# Mutations in a nanobody designed against a UspA domain

Target, a UspA domain-containing protein from unclassified Candidatus Tectomicrobia: MFRKILVPLDGSPAAEQILQKLGEIANGDREVHLLRVANASQLPGVDPAELQVNVLREAEEYLAALEARLRAEGLRVESHVRYGHPAEEIIEHIRHWRYDLVAMTTHGRSGVSRLLMGSVTESVIRGATIPVLVVRAAGVQVPEAVPQG

Starting nanobody: QVKLEESGGGSVQTGGSLRLTCAASGRTSSIITMGWFRQAPGKEREFVSGIRWYDGRTGYADSVKGRFTISRDNAKNTVDLQMNSLKPEDTAIYYCAASPGSKLSMKSSKYAYWGQGTQVTVSS

In silico complex, binder last:
Amino acid sequence: MFRKILVPLDGSPAAEQILQKLGEIANGDREVHLLRVANASQLPGVDPAELQVNVLREAEEYLAALEARLRAEGLRVESHVRYGHPAEEIIEHIRHWRYDLVAMTTHGRSGVSRLLMGSVTESVIRGATIPVLVVRAAGVQVPEAVPQG
Amino acid sequence: QVKLEESGGGSVQTGGSLRLTCAASGRTSSIITMGWFRQAPGKEREFVSGIRWYDGRTGYADSVKGRFTISRDNAKNTVDLQMNSLKPEDTAIYYCAASPGSKLSMKSSKYAYWGQGTQVTVSS
């Protein structure tokens, strides 16, 4: 029985498809914890500290909107924003806090015989010390394979 | 992976002032909130003050508002707690705490990293 469920999100439509399943797996007394790992690439002429503030604020606003929607659907939800490399921060978050399940999507491609695993999802599967539920992302165009690292 | 080191504790008379500093090292890029907790003998650890790195939002326990001021130095990865008008009831071990989460919480259970603590003693 899964009482405390971690749901890492990256703002993509594919990653958000897990939210459609949350009402099926997290109703009642269960807690849903949304996690967004913000990351900023250096930009010429932009103050790195200012960029970090902006991406963290954006991540908070993104999760606040999802929290409001999920709470309106009757879910118990909290959100968490972290900063850094997505897979590393997700694994570190799991290591410090007690969760029963990590629920993530994978990327599916229309017309192919197998699913492609996102690099973050694959890394979490390898590094997580708790069960990982991976849900196939359906009906979403799959971007080109993302370079590892 | 994150180390927190407190400094600046000591003994002072009632009405005096102390400044505590918490220095963060290691994987500090993941720290978003930092704060101070304190624990007096025989009591539970309680929130004192907290600060959020990216927008500087602060929080204070009611018992310290107007007397304590928390500030940050993002370049040095330090947080200071200026404690003025100290009272004997402020006597405690003060702990620095840090969280990779963006929510400023009064609950100690929401903080992932902790320092060893520094003693503050306020004599009458």
């Amino acid at each position: 029985m899964f009482r405390k469920i971690l749901v890492p999100l990256d703002g993509s439509p594919a990653a958000e498809q897990i939210l459609q399943k949350l009402g099926e797996i997290a109703n009642g007394d269960r807690e849903v914890h949304l996690l967004r790992v913000a990351n900023a690439s250096q930009l010429p002429g932009v103050d790195p500290a200012e960029l970090q503030v902006n991406v963290l604020r954006e991540a908070e606003e993104y999760l606040a909107a999802l929290e409001a929607r999920l709470r309106a659907e009757g879910l118990r939800v909290e959100s968490h924003v972290r900063y850094g490399h997505p897979a590393e921060e997700i694994i570190e978050h799991i290591r410090h806090w007690r969760y029963d399940l990590v629920a993530m999507t994978t990327h599916g491609r229309s017309g192919v015989s197998r699913l492609l695993m996102g690099s973050v999802t694959e890394s979490v599967i390898r590094g997580a010390t708790i069960p990982v539920l991976v849900v196939r992302a359906a009906g979403v165009q799959v971007p080109e394979a993302v370079p590892q690292g | 992976q994150v180390k927190l080191e407190e400094s600046g504790g000591g003994s002072v008379q009632t009405g005096g002032s102390l400044r505590l500093t918490c220095a963060a090292s290691g994987r500090t890029s993941s720290i978003i909130t930092m704060g101070w907790f304190r624990q007096a003998p025989g009591k539970e650890r309680e929130f004192v003050s907290g600060i959020r790195w990216y927008d500087g939002r602060t929080g204070y326990a009611d018992s310290v508002k107007g007397r304590f001021t928390i500030s940050r130095d993002n370049a040095k990865n330090t947080v200071d707690l200026q404690m003025n008008s100290l009272k004997p009831e402020d006597t405690a071990i003060y702990y620095c705490a840090a969280s990779p989460g963006s929510k400023l919480s009064m609950k100690s259970s929401k903080y992932a990293y902790w320092g060893q603590g520094t003693q503050v003693t306020v004599s009458s």

The site spans target helices (including L56, E60, E92 and H96), strand residues E78 to Y83, and loop residue W97. Numbering is sequential along each chain, not by an antibody scheme. All structures and binding outcomes are computed, and none is measured. Each candidate is compared with its parent, the best design so far.

## 1. Position 32

The first candidate changes I to L at position 32 in CDR1, starting from a design that cannot be reliably placed on the target. The mutation makes for a far better predicted binder and is kept. L32 rests against target L56, R82 and Y83, where leucine probably fits better than β-branched isoleucine.

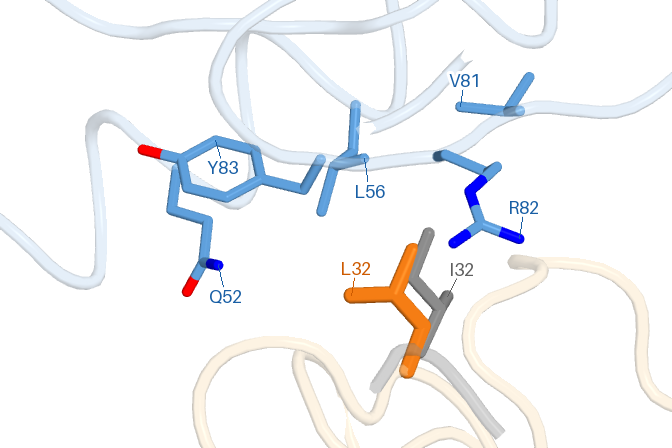
I to L at position 32 near target L56, R82 and Y83, with the old side chain gray, the new one orange and target residues blue. Dashes in these pictures mark polar contacts in a single prediction; a bond that most other predictions lack is treated as absent in the text.

## 2. Positions 32 and 100

L to M at position 32 accompanies P to S at position 100 in CDR3, where proline touches target R82. Predicted affinity sinks far below the parent's. M32 retains only target L56, and although S100 hydrogen-bonds to R82, binder S102 and K103 lose contacts with the target strand. Either mutation could be responsible.

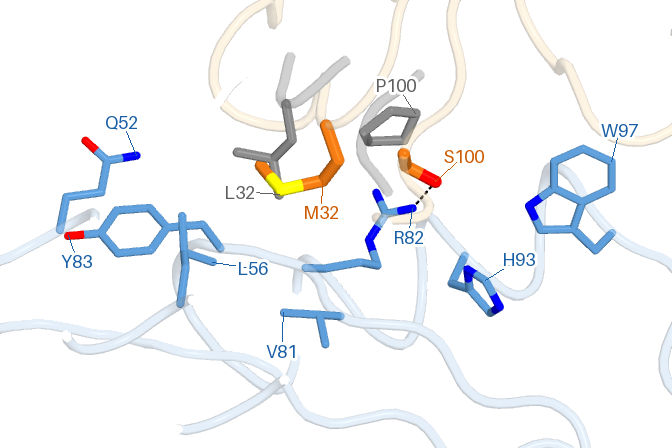
L to M at position 32 and P to S at position 100, near target L56, R82 and Y83.

## 3. Position 52

R to S at position 52 replaces a CDR2 arginine paired with target E60. This barely alters predicted binding. Serine makes no lasting contact, so the salt bridge appears dispensable.

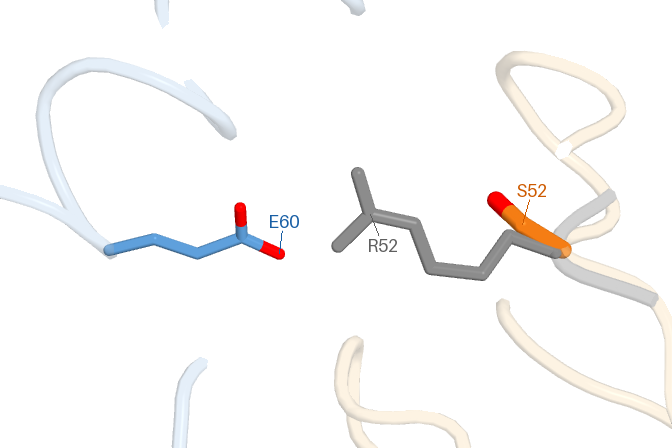
R to S at position 52, near target E60.

## 4. Position 52

R to Y at position 52 puts an aromatic ring in place of the same partner of target E60. The result is an essentially unchanged predicted binder. Tyrosine also finds no stable partner, while binder R27 pairs with target E88. The parent retains R52.

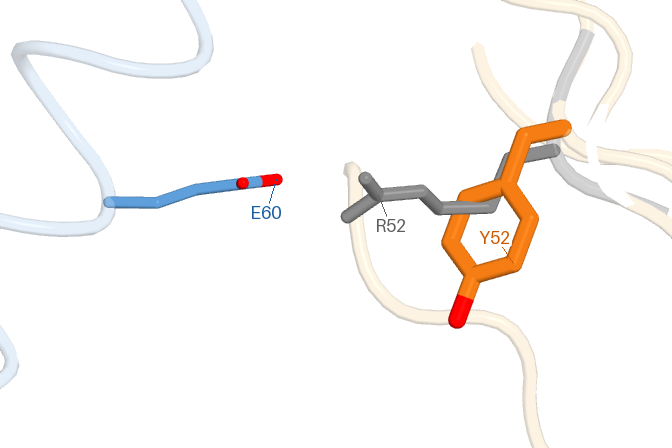
R to Y at position 52, near target E60.

## 5. Positions 100 and 112

P to K at position 100 accompanies A to N at position 112 in CDR3. The proline touches target R82, and the alanine target H96 and W97. Predicted affinity stays about level, and the parent stands. K100 forms salt bridges with target E89 and E92, but N112 only grazes H96, and binder R27 and K110 lose salt bridges. Gains and losses may cancel.

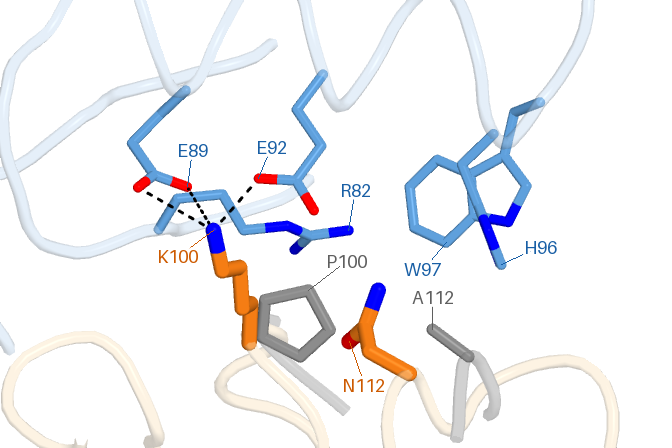
P to K at position 100 and A to N at position 112, near target E89, E92, H96 and W97.

## 6. Positions 101 and 112

G to L at position 101 joins A to L at position 112. The CDR3 glycine only brushes target V81, while the alanine meets target H96 and W97. The pair greatly boosts predicted binding and is carried forward. L101 lies against target R82 and W97, and L112 keeps alanine's partners. Binder P100 and the S109 backbone also engage W97, suggesting that the loop now encloses this large nonpolar ring.

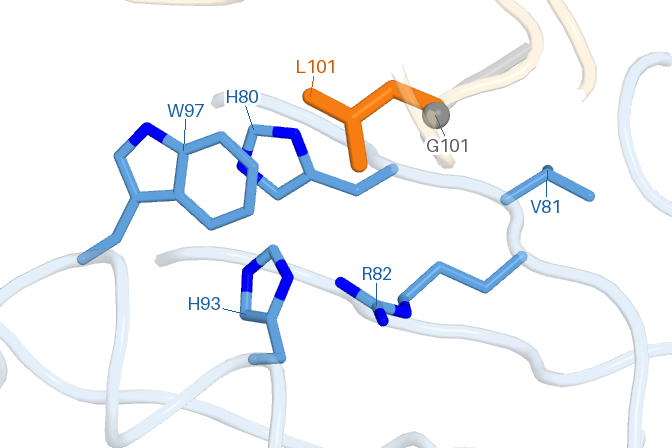
G to L at position 101, near target V81, R82 and W97.

## 7. Positions 100 and 109

P to L at position 100 accompanies S to E at position 109. Proline touches target R82 and W97, and the CDR3 serine makes a backbone hydrogen bond to W97. The mutations make for a worse predicted binder. L100 and L101 both lose W97, and E109 scarcely reaches it, so a looser hold on that ring is the likely cause.

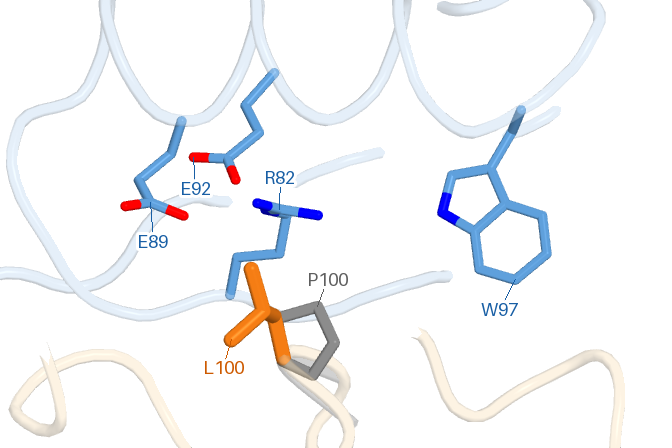
P to L at position 100, near target R82 and W97.

## 8. Position 101

L to A at position 101 shortens the side chain lying against target R82 and W97. Predicted affinity falls far below the parent's. Alanine merely skims target V81, and binder P100 and S109 lose W97 too. This single mutation suggests that leucine's bulk anchors the surrounding loop.

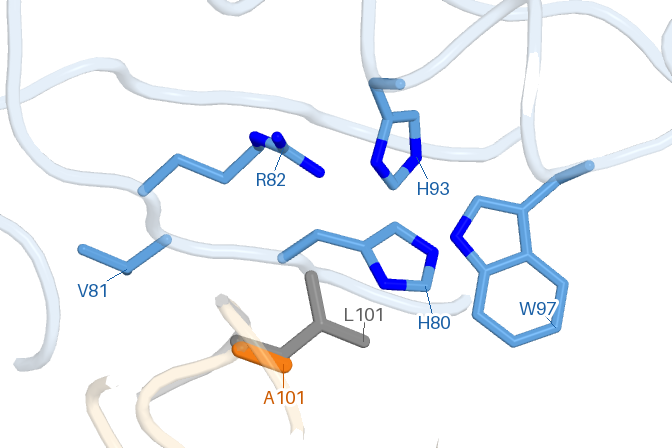
L to A at position 101, near target V81, R82 and W97.

## 9. Positions 54 and 100

Y to F at position 54 joins P to L at position 100. The CDR2 tyrosine touches target V53 and L56 and hydrogen-bonds to E60, while proline meets target R82 and W97. Predicted binding hardly changes, and the parent stays. F54 keeps only the nonpolar contacts, and positions 100, 101 and 109 lose W97. New hydrogen bonds from binder S30 to target Y83 and E89 may compensate.

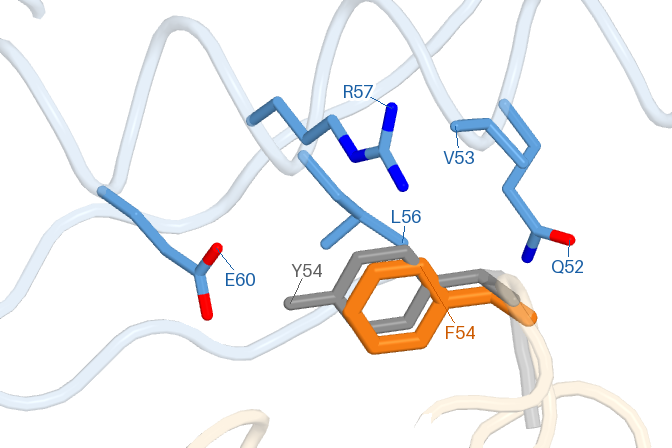
Y to F at position 54, near target V53, L56 and E60.

## 10. Positions 32 and 112

L to W at position 32 accompanies L to I at position 112. The first leucine touches target L56, R82 and Y83, the second target H96 and W97. The candidate is a worse predicted binder. W32 trades R82 for target Q52, while I112 keeps both partners. The large ring may fit poorly, but the two effects are not separated.

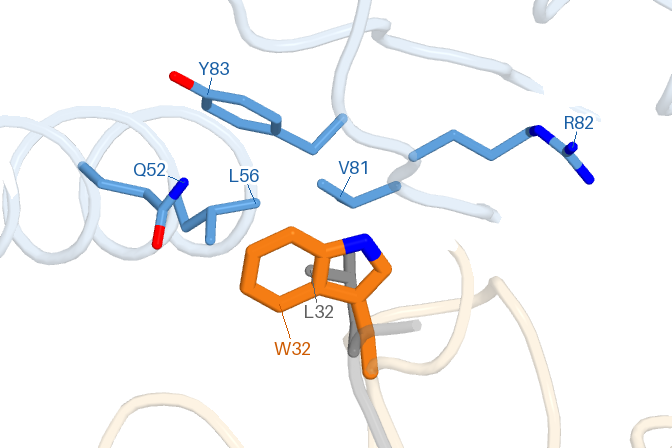
L to W at position 32, near target Q52, L56, R82 and Y83.

## 11. Positions 29 and 100

S to T at position 29 joins P to S at position 100. The CDR1 serine grazes target Y83, and proline meets target R82 and W97. Predicted affinity drops below the parent's. T29 has no persistent contact, S100 only brushes target V81 and R82, and binder S109 loses its bond to W97. The larger contact loss points tentatively to position 100.

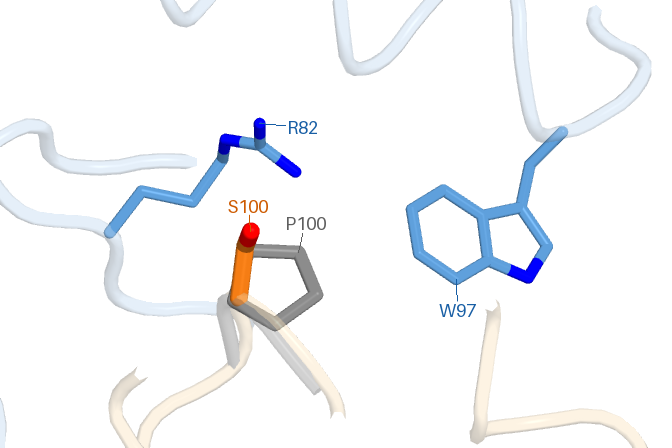
P to S at position 100, near target R82 and W97.

## 12. Position 100

P to L at position 100 now comes alone, replacing the ring that touches target R82 and W97. It reduces predicted binding. Leucine retains only R82, and binder S109 again loses its hydrogen bond. Proline's rigidity probably helps shape the loop around W97.

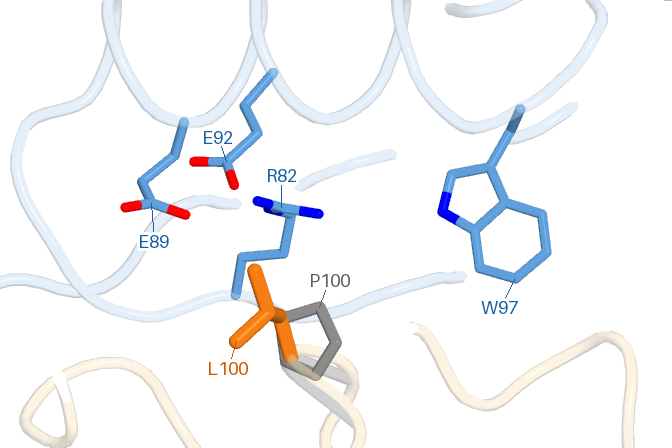
P to L at position 100, near target R82 and W97.

## 13. Position 29

S to V at position 29 replaces a serine in marginal contact with target Y83. The predicted binder is about as good as the parent, which stands. Valine sits more fully against Y83, but the contact seems to add little.

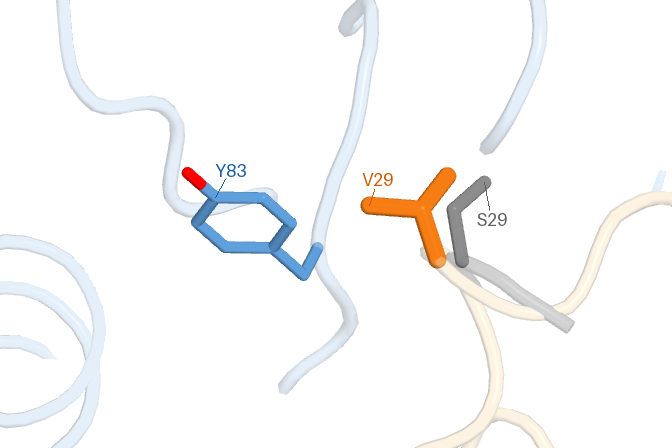
S to V at position 29, near target Y83.

## 14. Positions 54 and 112

Y to F at position 54 accompanies L to M at position 112. Tyrosine contacts target V53, L56 and E60, and leucine target H96 and W97. Predicted affinity rises, and this candidate becomes the parent. F54 gives up the E60 hydrogen bond but keeps the nonpolar patch. The longer M112 adds target E92, to which binder Y113 now hydrogen-bonds. Both mutations may contribute: candidates 9 and 12 differ only at position 54, and the phenylalanine version fares better against their shared parent.

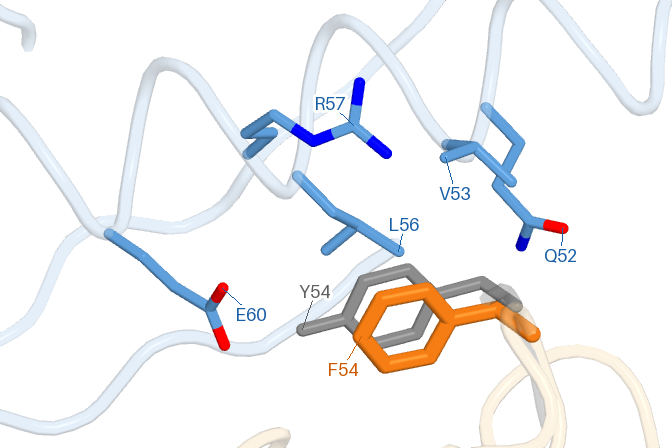
Y to F at position 54, near target V53, L56 and E60.

## 15. Position 113

Y to R at position 113 replaces the CDR3 tyrosine bonded to target E92. Predicted binding is little altered, and the parent remains. Arginine forms no lasting salt bridge, binder K103 loses its bond to target S79, and binder R57 approaches the like-charged target R57. These contacts do not explain the level outcome.

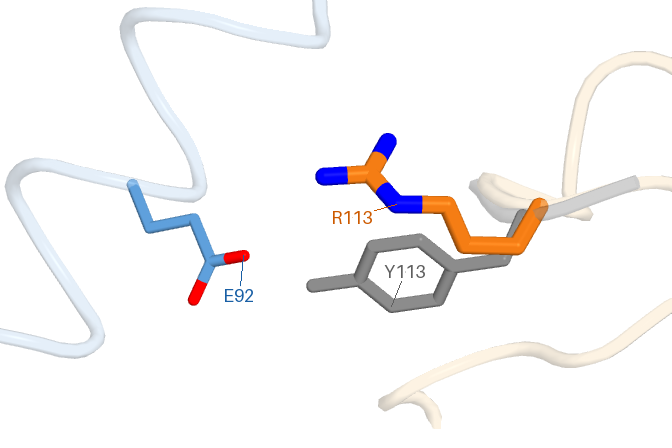
Y to R at position 113, near target E92.

## 16. Positions 103 and 111

K to G at position 103 joins Y to R at position 111, both in CDR3. Lysine hydrogen-bonds to the target S79 backbone, and tyrosine lightly touches target H96. The pair makes for a far worse predicted binder, with no reliable placement on the target. Glycine may loosen the loop, or tyrosine may have supported its fold, but no contacts are available to distinguish these explanations.

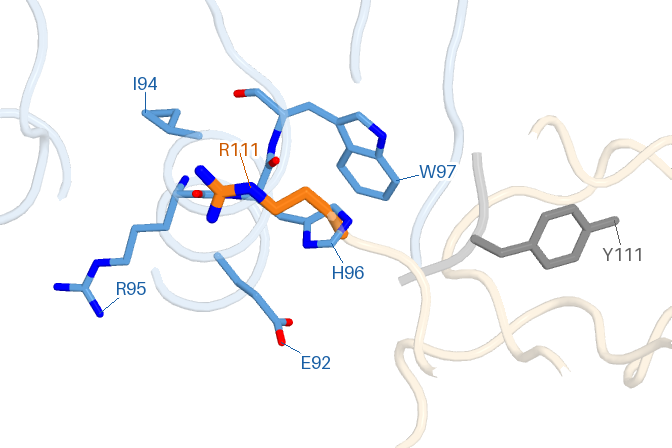
Y to R at position 111, laid onto the parent's pose near target E92, R95, H96 and W97.

## The best design

Candidate 14 is best overall, with a confidently modelled interface and far better predicted binding than the start. It carries L32, F54, L101 and M112.

Its sequence: QVKLEESGGGSVQTGGSLRLTCAASGRTSSILTMGWFRQAPGKEREFVSGIRWFDGRTGYADSVKGRFTISRDNAKNTVDLQMNSLKPEDTAIYYCAASPLSKLSMKSSKYMYWGQGTQVTVSS

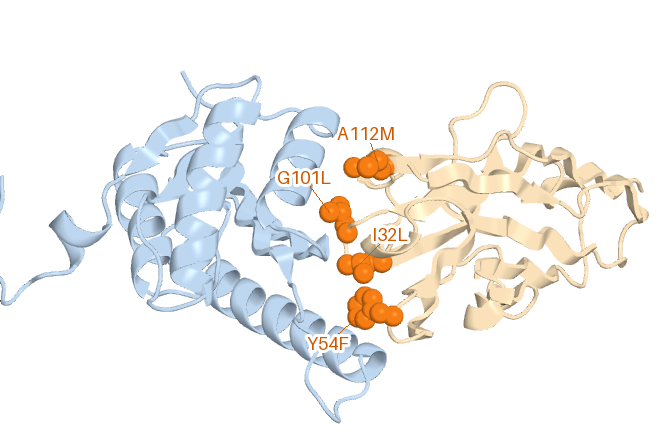
The whole final complex, with the target pale blue, the binder pale orange and side chains that differ from the start as orange spheres.

## What the target wants

The predictions favor nonpolar side chains on two target patches. Around target V53, L56 and Y83, they favor binder L32 and, less certainly, F54. Around target R82, H96 and W97, they favor a rigid P100, a bulky L101 and a nonpolar residue such as methionine at 112. Hydrogen bonds from binder S102 and K103 to the target strand, and from the S109 backbone to target W97, complete this arrangement.

The predictions disfavor isoleucine at 32, alanine at 101 and leucine at 100. Serine at 100, methionine or tryptophan at 32, and G103 with R111 also fare poorly, though only in paired mutations. Binder positions 29, 52 and 113 tolerate the single mutations tried, and individual polar contacts with target E60 or E92 appear to matter less than a close fit around W97.